# Nanobody substitutions against a Rhodanobacteraceae carrier domain

The starting design is a nanobody (VHH) that sits against a helical face and an adjoining loop of a carrier domain-containing protein from Rhodanobacteraceae. Every structure and binding effect described here is predicted by computation, not measured.

Target sequence: MTEPQSIDAIRDQVFAIIAKQAKIDVATIRNDSTLKDLGVASLDAIEVIFDIEEHFDIHFPDQGTNFDTDTVQHLIDAVVAAQAAGGEGGAQ

Starting nanobody: QLQLVESGGGLVQAGGSMRLSCAASGSVGGYLMGWHRQAPGKQRELVAAILLSLPGADDSVKGRFTISRDNTKNTVYLQMNSLKVEDTAVYYCARGDRSGRGFAYWGQGTQVTVSS

Predicted complex (target, then binder):
Amino acid sequence: MTEPQSIDAIRDQVFAIIAKQAKIDVATIRNDSTLKDLGVASLDAIEVIFDIEEHFDIHFPDQGTNFDTDTVQHLIDAVVAAQAAGGEGGAQ
Amino acid sequence: QLQLVESGGGLVQAGGSMRLSCAASGSVGGYLMGWHRQAPGKQRELVAAILLSLPGADDSVKGRFTISRDNTKNTVYLQMNSLKVEDTAVYYCARGDRSGRGFAYWGQGTQVTVSS
């Protein structure tokens, strides 16, 4: 059974995933933090993306998404967008 | 079935640069793409990977090697700068299949030899 998640709930879950991967206190994470500044860079950042996809049962699109800025807000927005796309179509 | 063909390898002096290319017979966007290398007598190791727009490199080559891709050409690149003798290896392109975090498809490799 799935219920809609608030933006705050999605943010908190994304924060938890990042904190776990980076082995840092979740309280140090901000929406404008970058993964690099949090010590999650290079291959570790790819693991965060996989963890997010698995946690939310989503797949990020291969175009229109740019993680070059690496902000946590960008990741949260991408999760929301991917959930909306999956919820509308169900299949691609 | 998907084919991956590496090119651009060869002999280069230490301190030099080289760009490897991996031409895919199918899509590279939306998949985990990676470069691995295997030196004689060593285990194959992941060197760099890219997922979506997010590139990454192993700590041993971070700052020297950069992975990128061109989805319109179904091609993945590895730019190698400040090459060292220990970078000598066969370099393999690989692609995942979105069923997990691993790589499912492999190229035959291209030799990179760094001379002092």

Numbering runs sequentially along each chain, without an antibody scheme. In CDR2, Leu51 and Leu54 cover a hydrophobic target patch formed by Ala45, Ile46, Ile49, Phe50 and Phe67. Binder Leu52 and Ser53 meet the target loop, and the backbone of Ala57 hydrogen-bonds to target Ser42. CDR1 Leu32 rests on target Phe50, and framework Leu46 on target Leu43. From CDR3, Arg98 engages target His59, while Arg101 forms salt bridges with target Glu47, Asp51 and Glu54.

Each candidate carries substitutions in the nanobody and is compared with the baseline, the best design up to that point.

## 1. Leu51→Ala and Gly56→Arg

Together, Leu51→Ala and Gly56→Arg in CDR2 are predicted to impair binding severely. In the baseline, Leu51 lies against target Ile46, Ile49 and Phe50, while Gly56 grazes Ser42, Leu43 and Ile46. The candidate has no reliable pose. Lost hydrophobic coverage and crowding by arginine are both plausible causes.

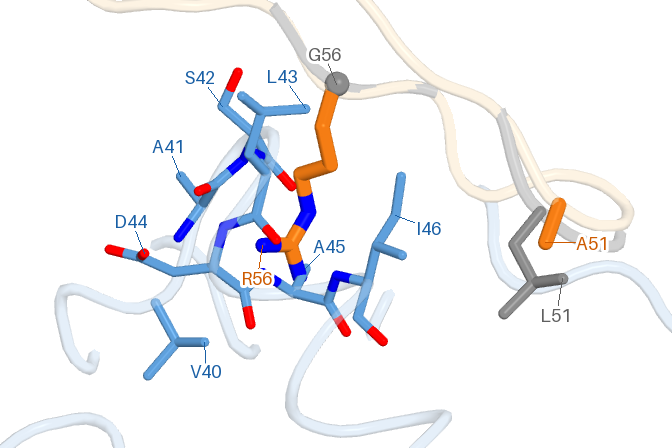
Leu51→Ala and Gly56→Arg are overlaid on the earlier pose, with old side chains gray, new ones orange and target residues, including Ser42, Leu43 and Ile46, blue. Throughout, dashed lines are the polar contacts of just the one model drawn; the text goes by what most predictions agree on, which may be fewer bonds.

## 2. Gly56→Pro

Gly56→Pro is computed to be unfavorable. Proline only brushes target Ser42, and neighboring binder Ala57 loses its backbone hydrogen bond to that residue. New packing, of Ala57 against target Ser42 and Leu43 and of Leu32 against target Ile46, apparently fails to compensate. The rigid ring may distort this stretch of CDR2.

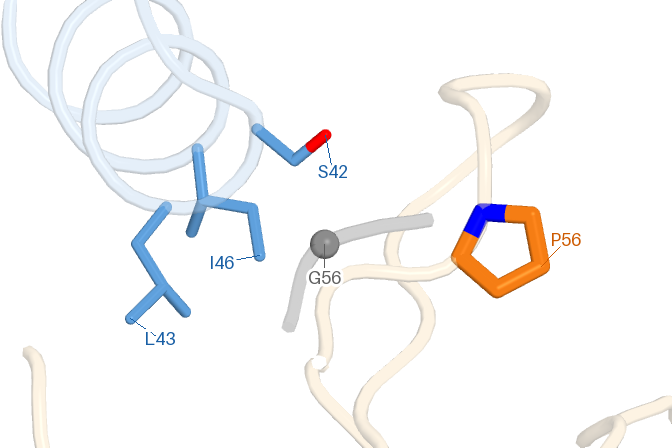
Gly56→Pro is shown with target Ser42, Leu43 and Ile46.

## 3. Ile50→Leu

Ile50→Leu in CDR2 is computed to be roughly neutral, so the baseline stands. Both isomers make only glancing contact with target Ile46, which probably leaves little for a change in branching to affect.

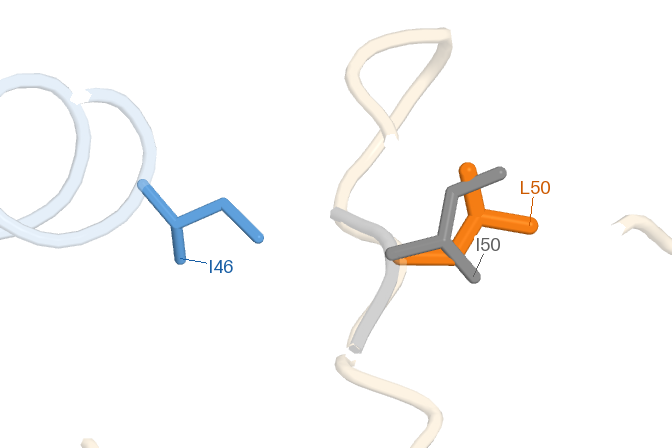
Ile50→Leu appears beside target Ile46.

## 4. Leu32→Thr and Ala49→Tyr

Pairing Leu32→Thr in CDR1 with Ala49→Tyr in CDR2 is predicted to impair binding greatly. The candidate cannot be placed with confidence. Threonine may cover target Phe50 less well than leucine, and tyrosine may be too large where alanine skims target Leu43 and Ile46.

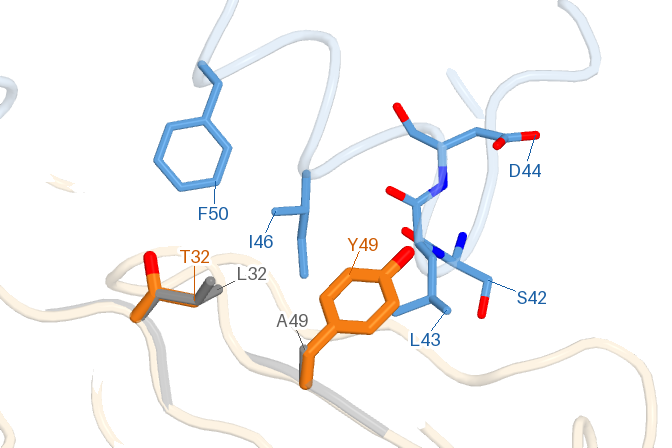
Leu32→Thr and Ala49→Tyr are laid onto the earlier pose near target Leu43, Ile46 and Phe50.

## 5. Ala49→Leu

Ala49→Leu leaves predicted binding about unchanged. Leucine turns a marginal contact with target Leu43 into real packing, so there appears to be room for a larger side chain here. The added contact brings no clear benefit, and alanine stays.

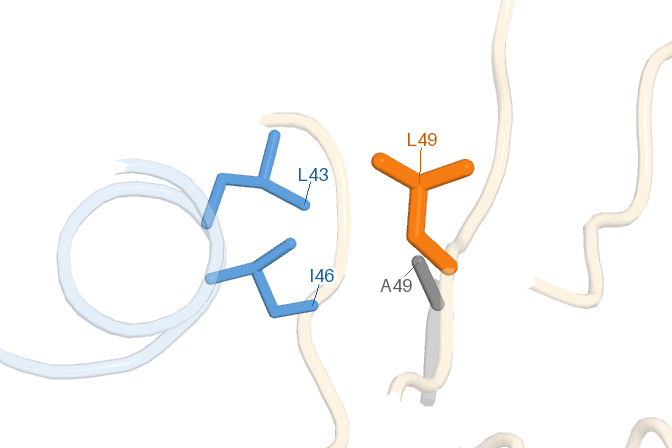
Ala49→Leu is drawn with target Leu43 and Ile46.

## 6. Leu54→Thr

Leu54→Thr in CDR2 is predicted to improve binding and enters the baseline. Threonine gives up leucine's packing against target Ala45 and Ile46, keeps Ile49 and Phe67, and hydrogen-bonds to the Phe67 backbone. Binder Ser53 loses its own bond to that backbone, and Leu52 its packing against Phe67. Threonine likely suits this boundary between helix and loop because it offers both a methyl group and a hydroxyl.

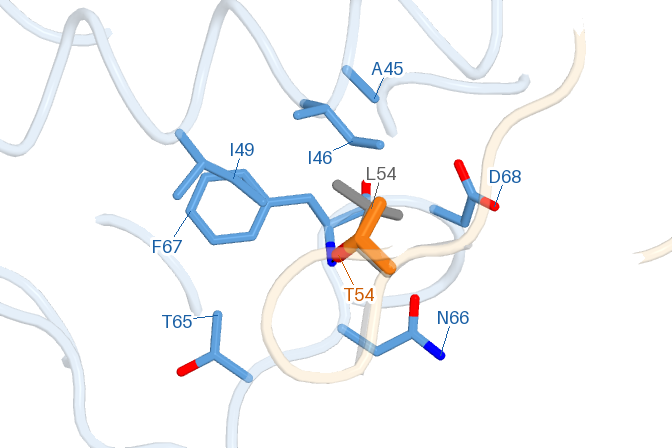
Leu54→Thr is shown among target Ala45, Ile46, Ile49 and Phe67.

## 7. Leu32→Phe and Arg101→Val

The combination of Leu32→Phe and Arg101→Val is computed to be strongly unfavorable, and no dependable pose emerges. Both original residues touch target Phe50, and Arg101 also pairs with target Glu47, Asp51 and Glu54. Valine cannot form those salt bridges, a likely cost, although the bulkier residue at position 32 may contribute.

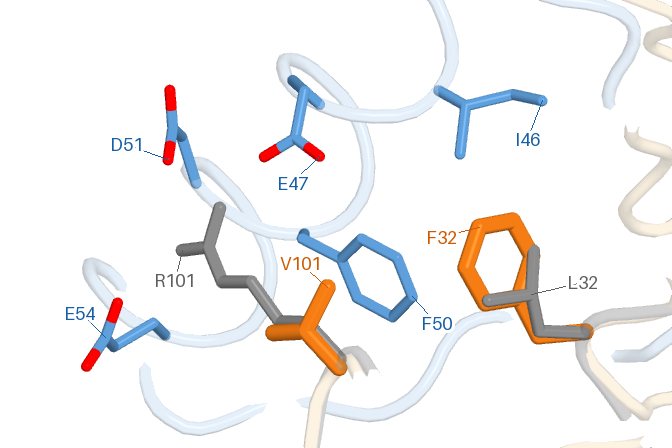
Leu32→Phe and Arg101→Val are overlaid on the earlier pose beside target Glu47, Phe50, Asp51 and Glu54.

## 8. Thr54→Ile and Ala57→Leu

Thr54→Ile with Ala57→Leu is predicted to impair binding. Isoleucine preserves packing against target Ile49 and Phe67 but has no hydroxyl for the Phe67 backbone. Leu57 retains the backbone bond to target Ser42. The missing hydrogen bond at position 54 is the visible suspect, though the substitutions are not tested separately.

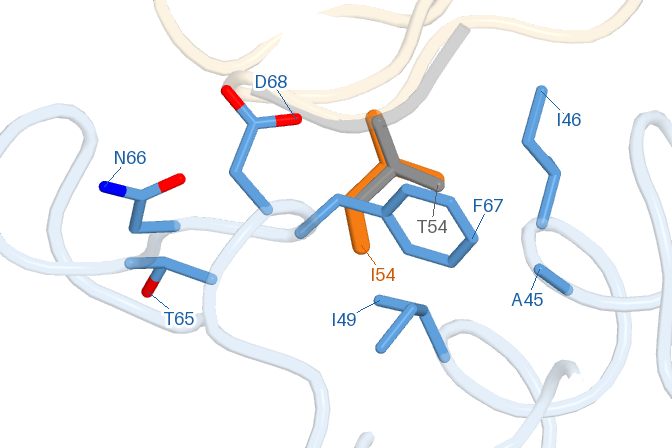
Thr54→Ile appears with target Ile49, Phe67 and their neighbors.

## 9. Gly30→Ile, Leu51→Val and Pro55→Lys

Gly30→Ile, Leu51→Val and Pro55→Lys are jointly computed to be highly unfavorable, leaving the pose uncertain. In the baseline, the backbone of CDR1 Gly30 bonds to target Asp62, Leu51 covers the hydrophobic patch, and Pro55 lightly touches target Ser42, Ile46 and Asp68. Valine may be too short for the patch, while replacing glycine and proline could reshape both loops.

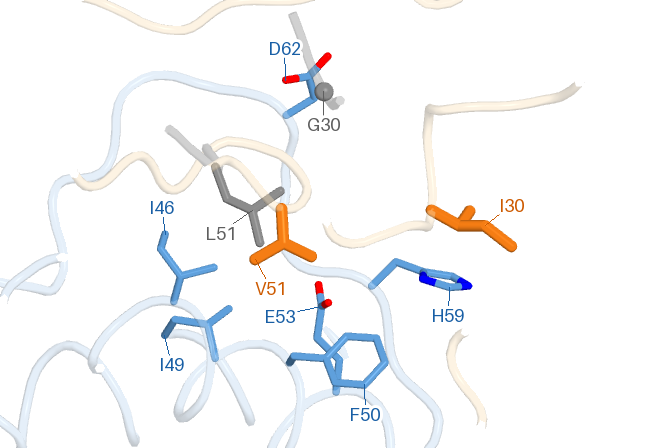
Leu51→Val and Gly30→Ile are shown with target Ile46, Ile49, Phe50 and Asp62.

## 10. Arg101→Leu

On its own, Arg101→Leu in CDR3 is predicted to impair binding. Leucine still lies against target Phe50, but the salt bridges to Glu47, Asp51 and Glu54 disappear. This suggests that the acidic side of the helix rewards arginine's positive charge beyond its packing.

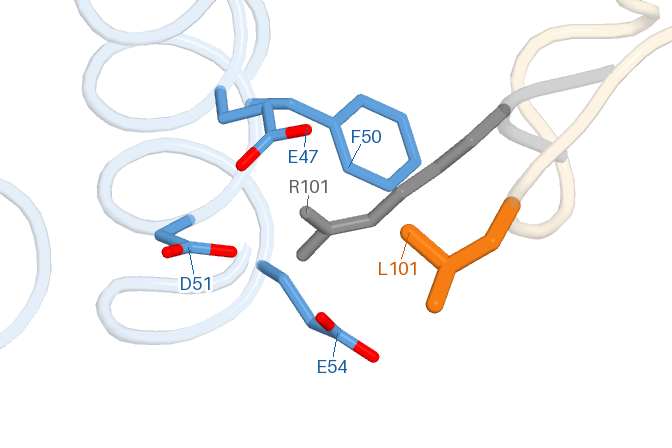
Arg101→Leu is drawn beside target Glu47, Phe50, Asp51 and Glu54.

## 11. Leu32→Phe, Leu51→Met and Thr54→Ser

The candidate carrying Leu32→Phe, Leu51→Met and Thr54→Ser is computed to be unfavorable. Phe32 adds contact with target Ile46, and binder Leu52 regains target Phe67. However, Met51 lets go of target Ile49, Ser54 keeps neither threonine's packing nor its hydrogen bond, and Gly30 loses its bond to target Asp62. A hydroxyl alone may be insufficient at position 54, but the loss cannot be assigned to one substitution.

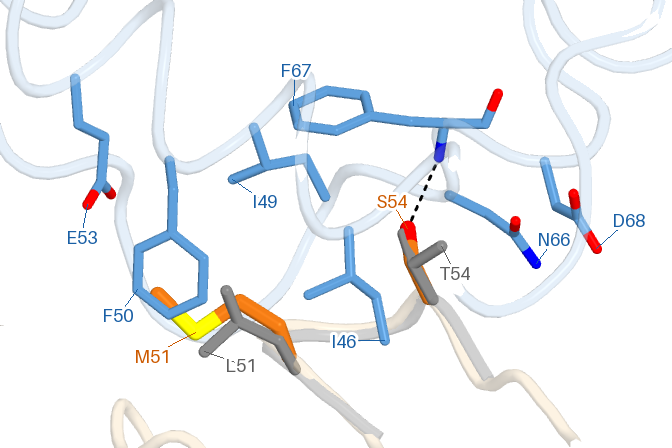
Thr54→Ser and Leu51→Met appear among target Ile46, Ile49, Phe50 and Phe67.

## 12. Leu32→Pro, Ser53→Gly and Thr54→Ser

Leu32→Pro, Ser53→Gly and Thr54→Ser together are predicted to impair binding sharply. The baseline residues engage target Phe50, Asn66, and Ile49 with Phe67, respectively. With no trustworthy pose, the new contacts are unknown. Proline could strain CDR1, and the smaller side chains could loosen CDR2 against the target loop.

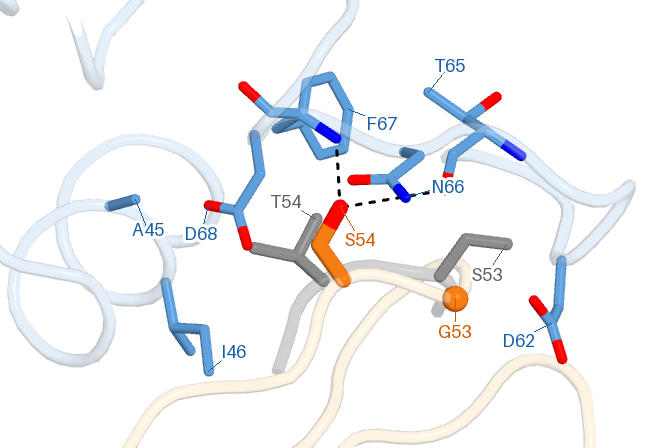
Thr54→Ser and Ser53→Gly are shown near target Asp62, Asn66 and Phe67.

## 13. Gly29→Ser and Ser99→His

Gly29→Ser in CDR1 with Ser99→His in CDR3 is computed to be favorable, and both are carried forward. Ser29 hydrogen-bonds to target Asp62, which glycine only grazes. His99 reaches target His59, where serine has no lasting contact, and binder Ser53 gains a bond to the backbone of target Gly64. Either substitution could help by extending the hold on the target loop.

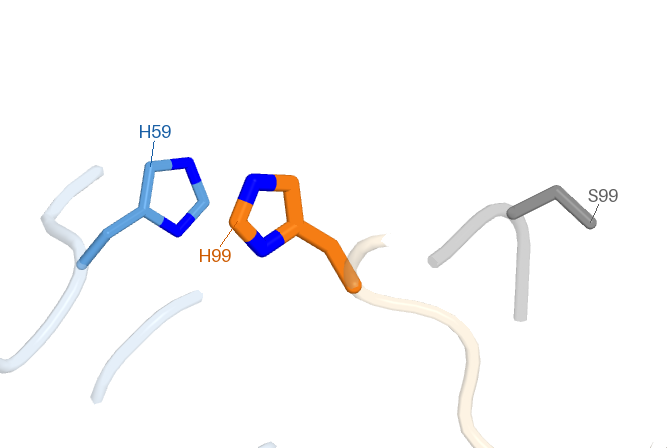
Ser99→His is shown beside target His59, with the old binder laid onto the new pose.

## 14. Ser29→Arg, Leu32→Glu and Thr54→Arg

Introducing Ser29→Arg, Leu32→Glu and Thr54→Arg is predicted to impair binding heavily, and the candidate finds no convincing placement. Arg29 could in principle pair with target Asp62, serine's partner. Glu32 and Arg54, however, put charges where the baseline meets target Phe50 and Ile49, which is probably costly. Threonine's hydroxyl is also removed.

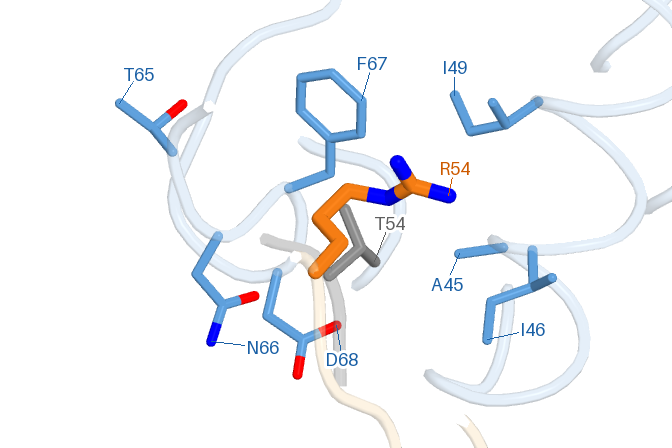
Thr54→Arg is drawn among target Ile46, Ile49, Phe67 and Asp68.

## 15. Gly30→Asn

Gly30→Asn is predicted to improve binding and joins the baseline. Asparagine itself scarcely meets target Asp62, and glycine's backbone bond to it is lost, as are the Ser29 hydrogen bond and a salt bridge from framework Arg69. Binder Ser53 shifts its bond from the Asp62 backbone to the side chain and settles against target Gly64. These mixed changes do not clearly explain the gain.

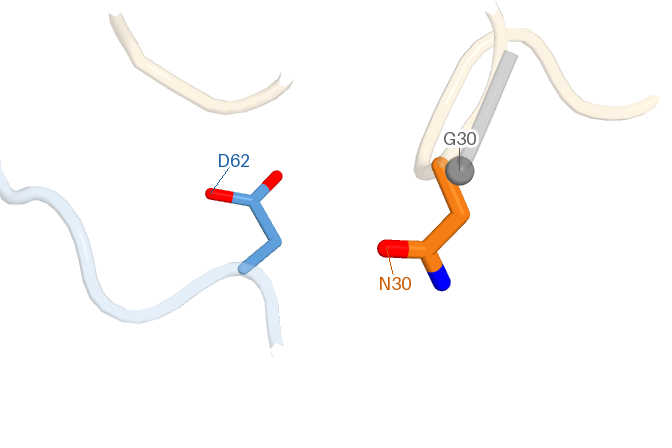
Gly30→Asn appears next to target Asp62.

## 16. Ser53→Asn and His99→Leu

Ser53→Asn plus His99→Leu is computed to be unfavorable. Asn53 keeps contact with target Gly64 and Thr65 but lacks serine's bond to Asp62. Leu99 loses histidine's packing and hydrogen bond with target His59. These losses seem to outweigh new polar contacts from binder Arg69 to target Asp62 and from Arg98 to target Glu53 and His59.

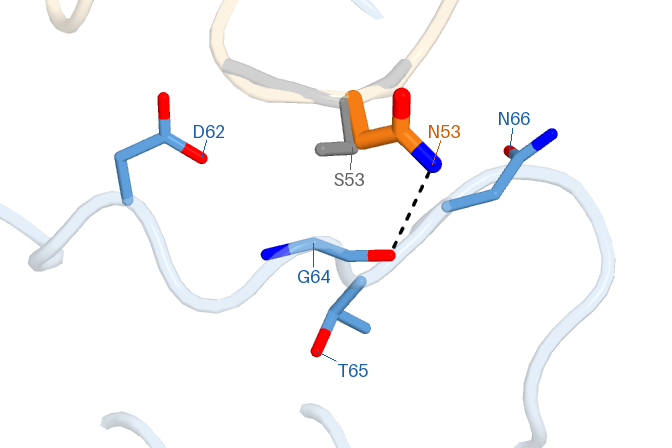
Ser53→Asn is shown with target Asp62, Gly64, Thr65 and Asn66.

## 17. Leu51→Phe, Gly96→Ser and Gly100→Ser

Leu51→Phe, Gly96→Ser and Gly100→Ser are together computed to be favorable, and all enter the baseline. Phe51 retains target Ile49 and Phe50 while trading Ile46 for Glu53. In CDR3, position 96 still has no stable contact and position 100 still skims target Phe50. Binder Ser29 and Arg69 regain target Asp62, and His99 bonds to target Glu53. The ring may fit the helix better, or the serines may steady CDR3; their contributions are not separated.

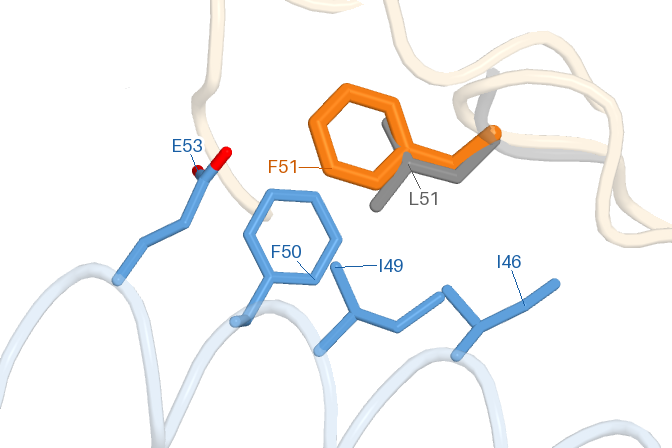
Leu51→Phe is drawn against target Ile46, Ile49, Phe50 and Glu53.

## 18. Leu32→Trp and Phe51→Asn

Leu32→Trp with Phe51→Asn is predicted to impair binding severely, with no reliable pose. Both baseline residues lean on target Phe50, and Phe51 also covers Ile49 and Glu53. Small, polar asparagine probably suits this surface poorly, and tryptophan may crowd it.

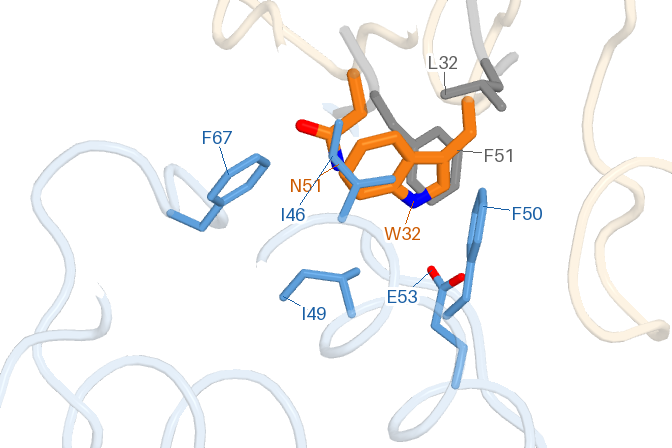
Leu32→Trp and Phe51→Asn appear with target Ile49, Phe50 and Glu53.

## 19. Ser53→Arg

Ser53→Arg is computed to be unfavorable, so serine stays. Arginine keeps contact with target Gly64 and adds Gln63, while the backbone of binder Asn30 gains a bond to target Asp62. The contacts do not account for the loss, though confining a long, charged side chain may carry a cost.

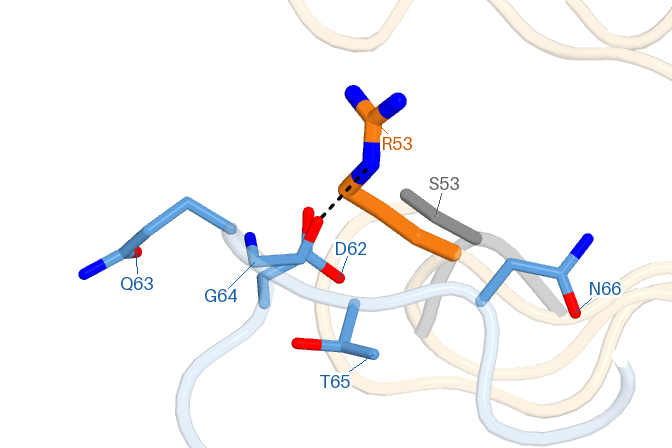
Ser53→Arg is shown along the target loop from Asp62 to Asn66.

## The best design

Candidate 17 is the best overall, with a confidently modelled interface and much better predicted binding than the start. It carries Gly29→Ser, Gly30→Asn, Leu51→Phe, Leu54→Thr, Gly96→Ser, Ser99→His and Gly100→Ser.

Final nanobody: QLQLVESGGGLVQAGGSMRLSCAASGSVSNYLMGWHRQAPGKQRELVAAIFLSTPGADDSVKGRFTISRDNTKNTVYLQMNSLKVEDTAVYYCARSDRHSRGFAYWGQGTQVTVSS

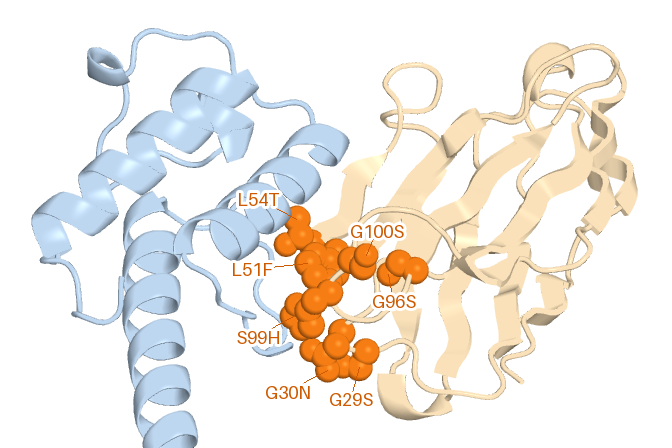
The final complex shows the target in pale blue and the binder in pale orange, with side chains that differ from the start as orange spheres.

## What this target wants from a binder

The predictions favor hydrophobic cover on the helix: phenylalanine or leucine at binder position 51 over target Ile49 and Phe50, Leu32 on Phe50, and framework Leu46 on Leu43. Beside that patch, they favor Arg101 facing the acidic target residues Glu47, Asp51 and Glu54.

Toward the target loop, they favor mostly compact polar side chains. Binder Thr54 combines packing with a bond to the target Phe67 backbone, Ser53 fits against Gly64, and His99 reaches His59 and Glu53. Binder Ser29, Arg69 and Asn71 supply polar partners for target Asp62, with Leu52 packed alongside. Asn30 is also favored, for unclear reasons.

The predictions argue against removing the charge at 101, placing proline at 56, where it costs Ala57 its backbone bond, or putting arginine at 53. Candidates that shrink residue 51 or replace Leu32 or Thr54 all fare worse, although each carries other substitutions too. Extra contacts alone do not guarantee better predicted binding.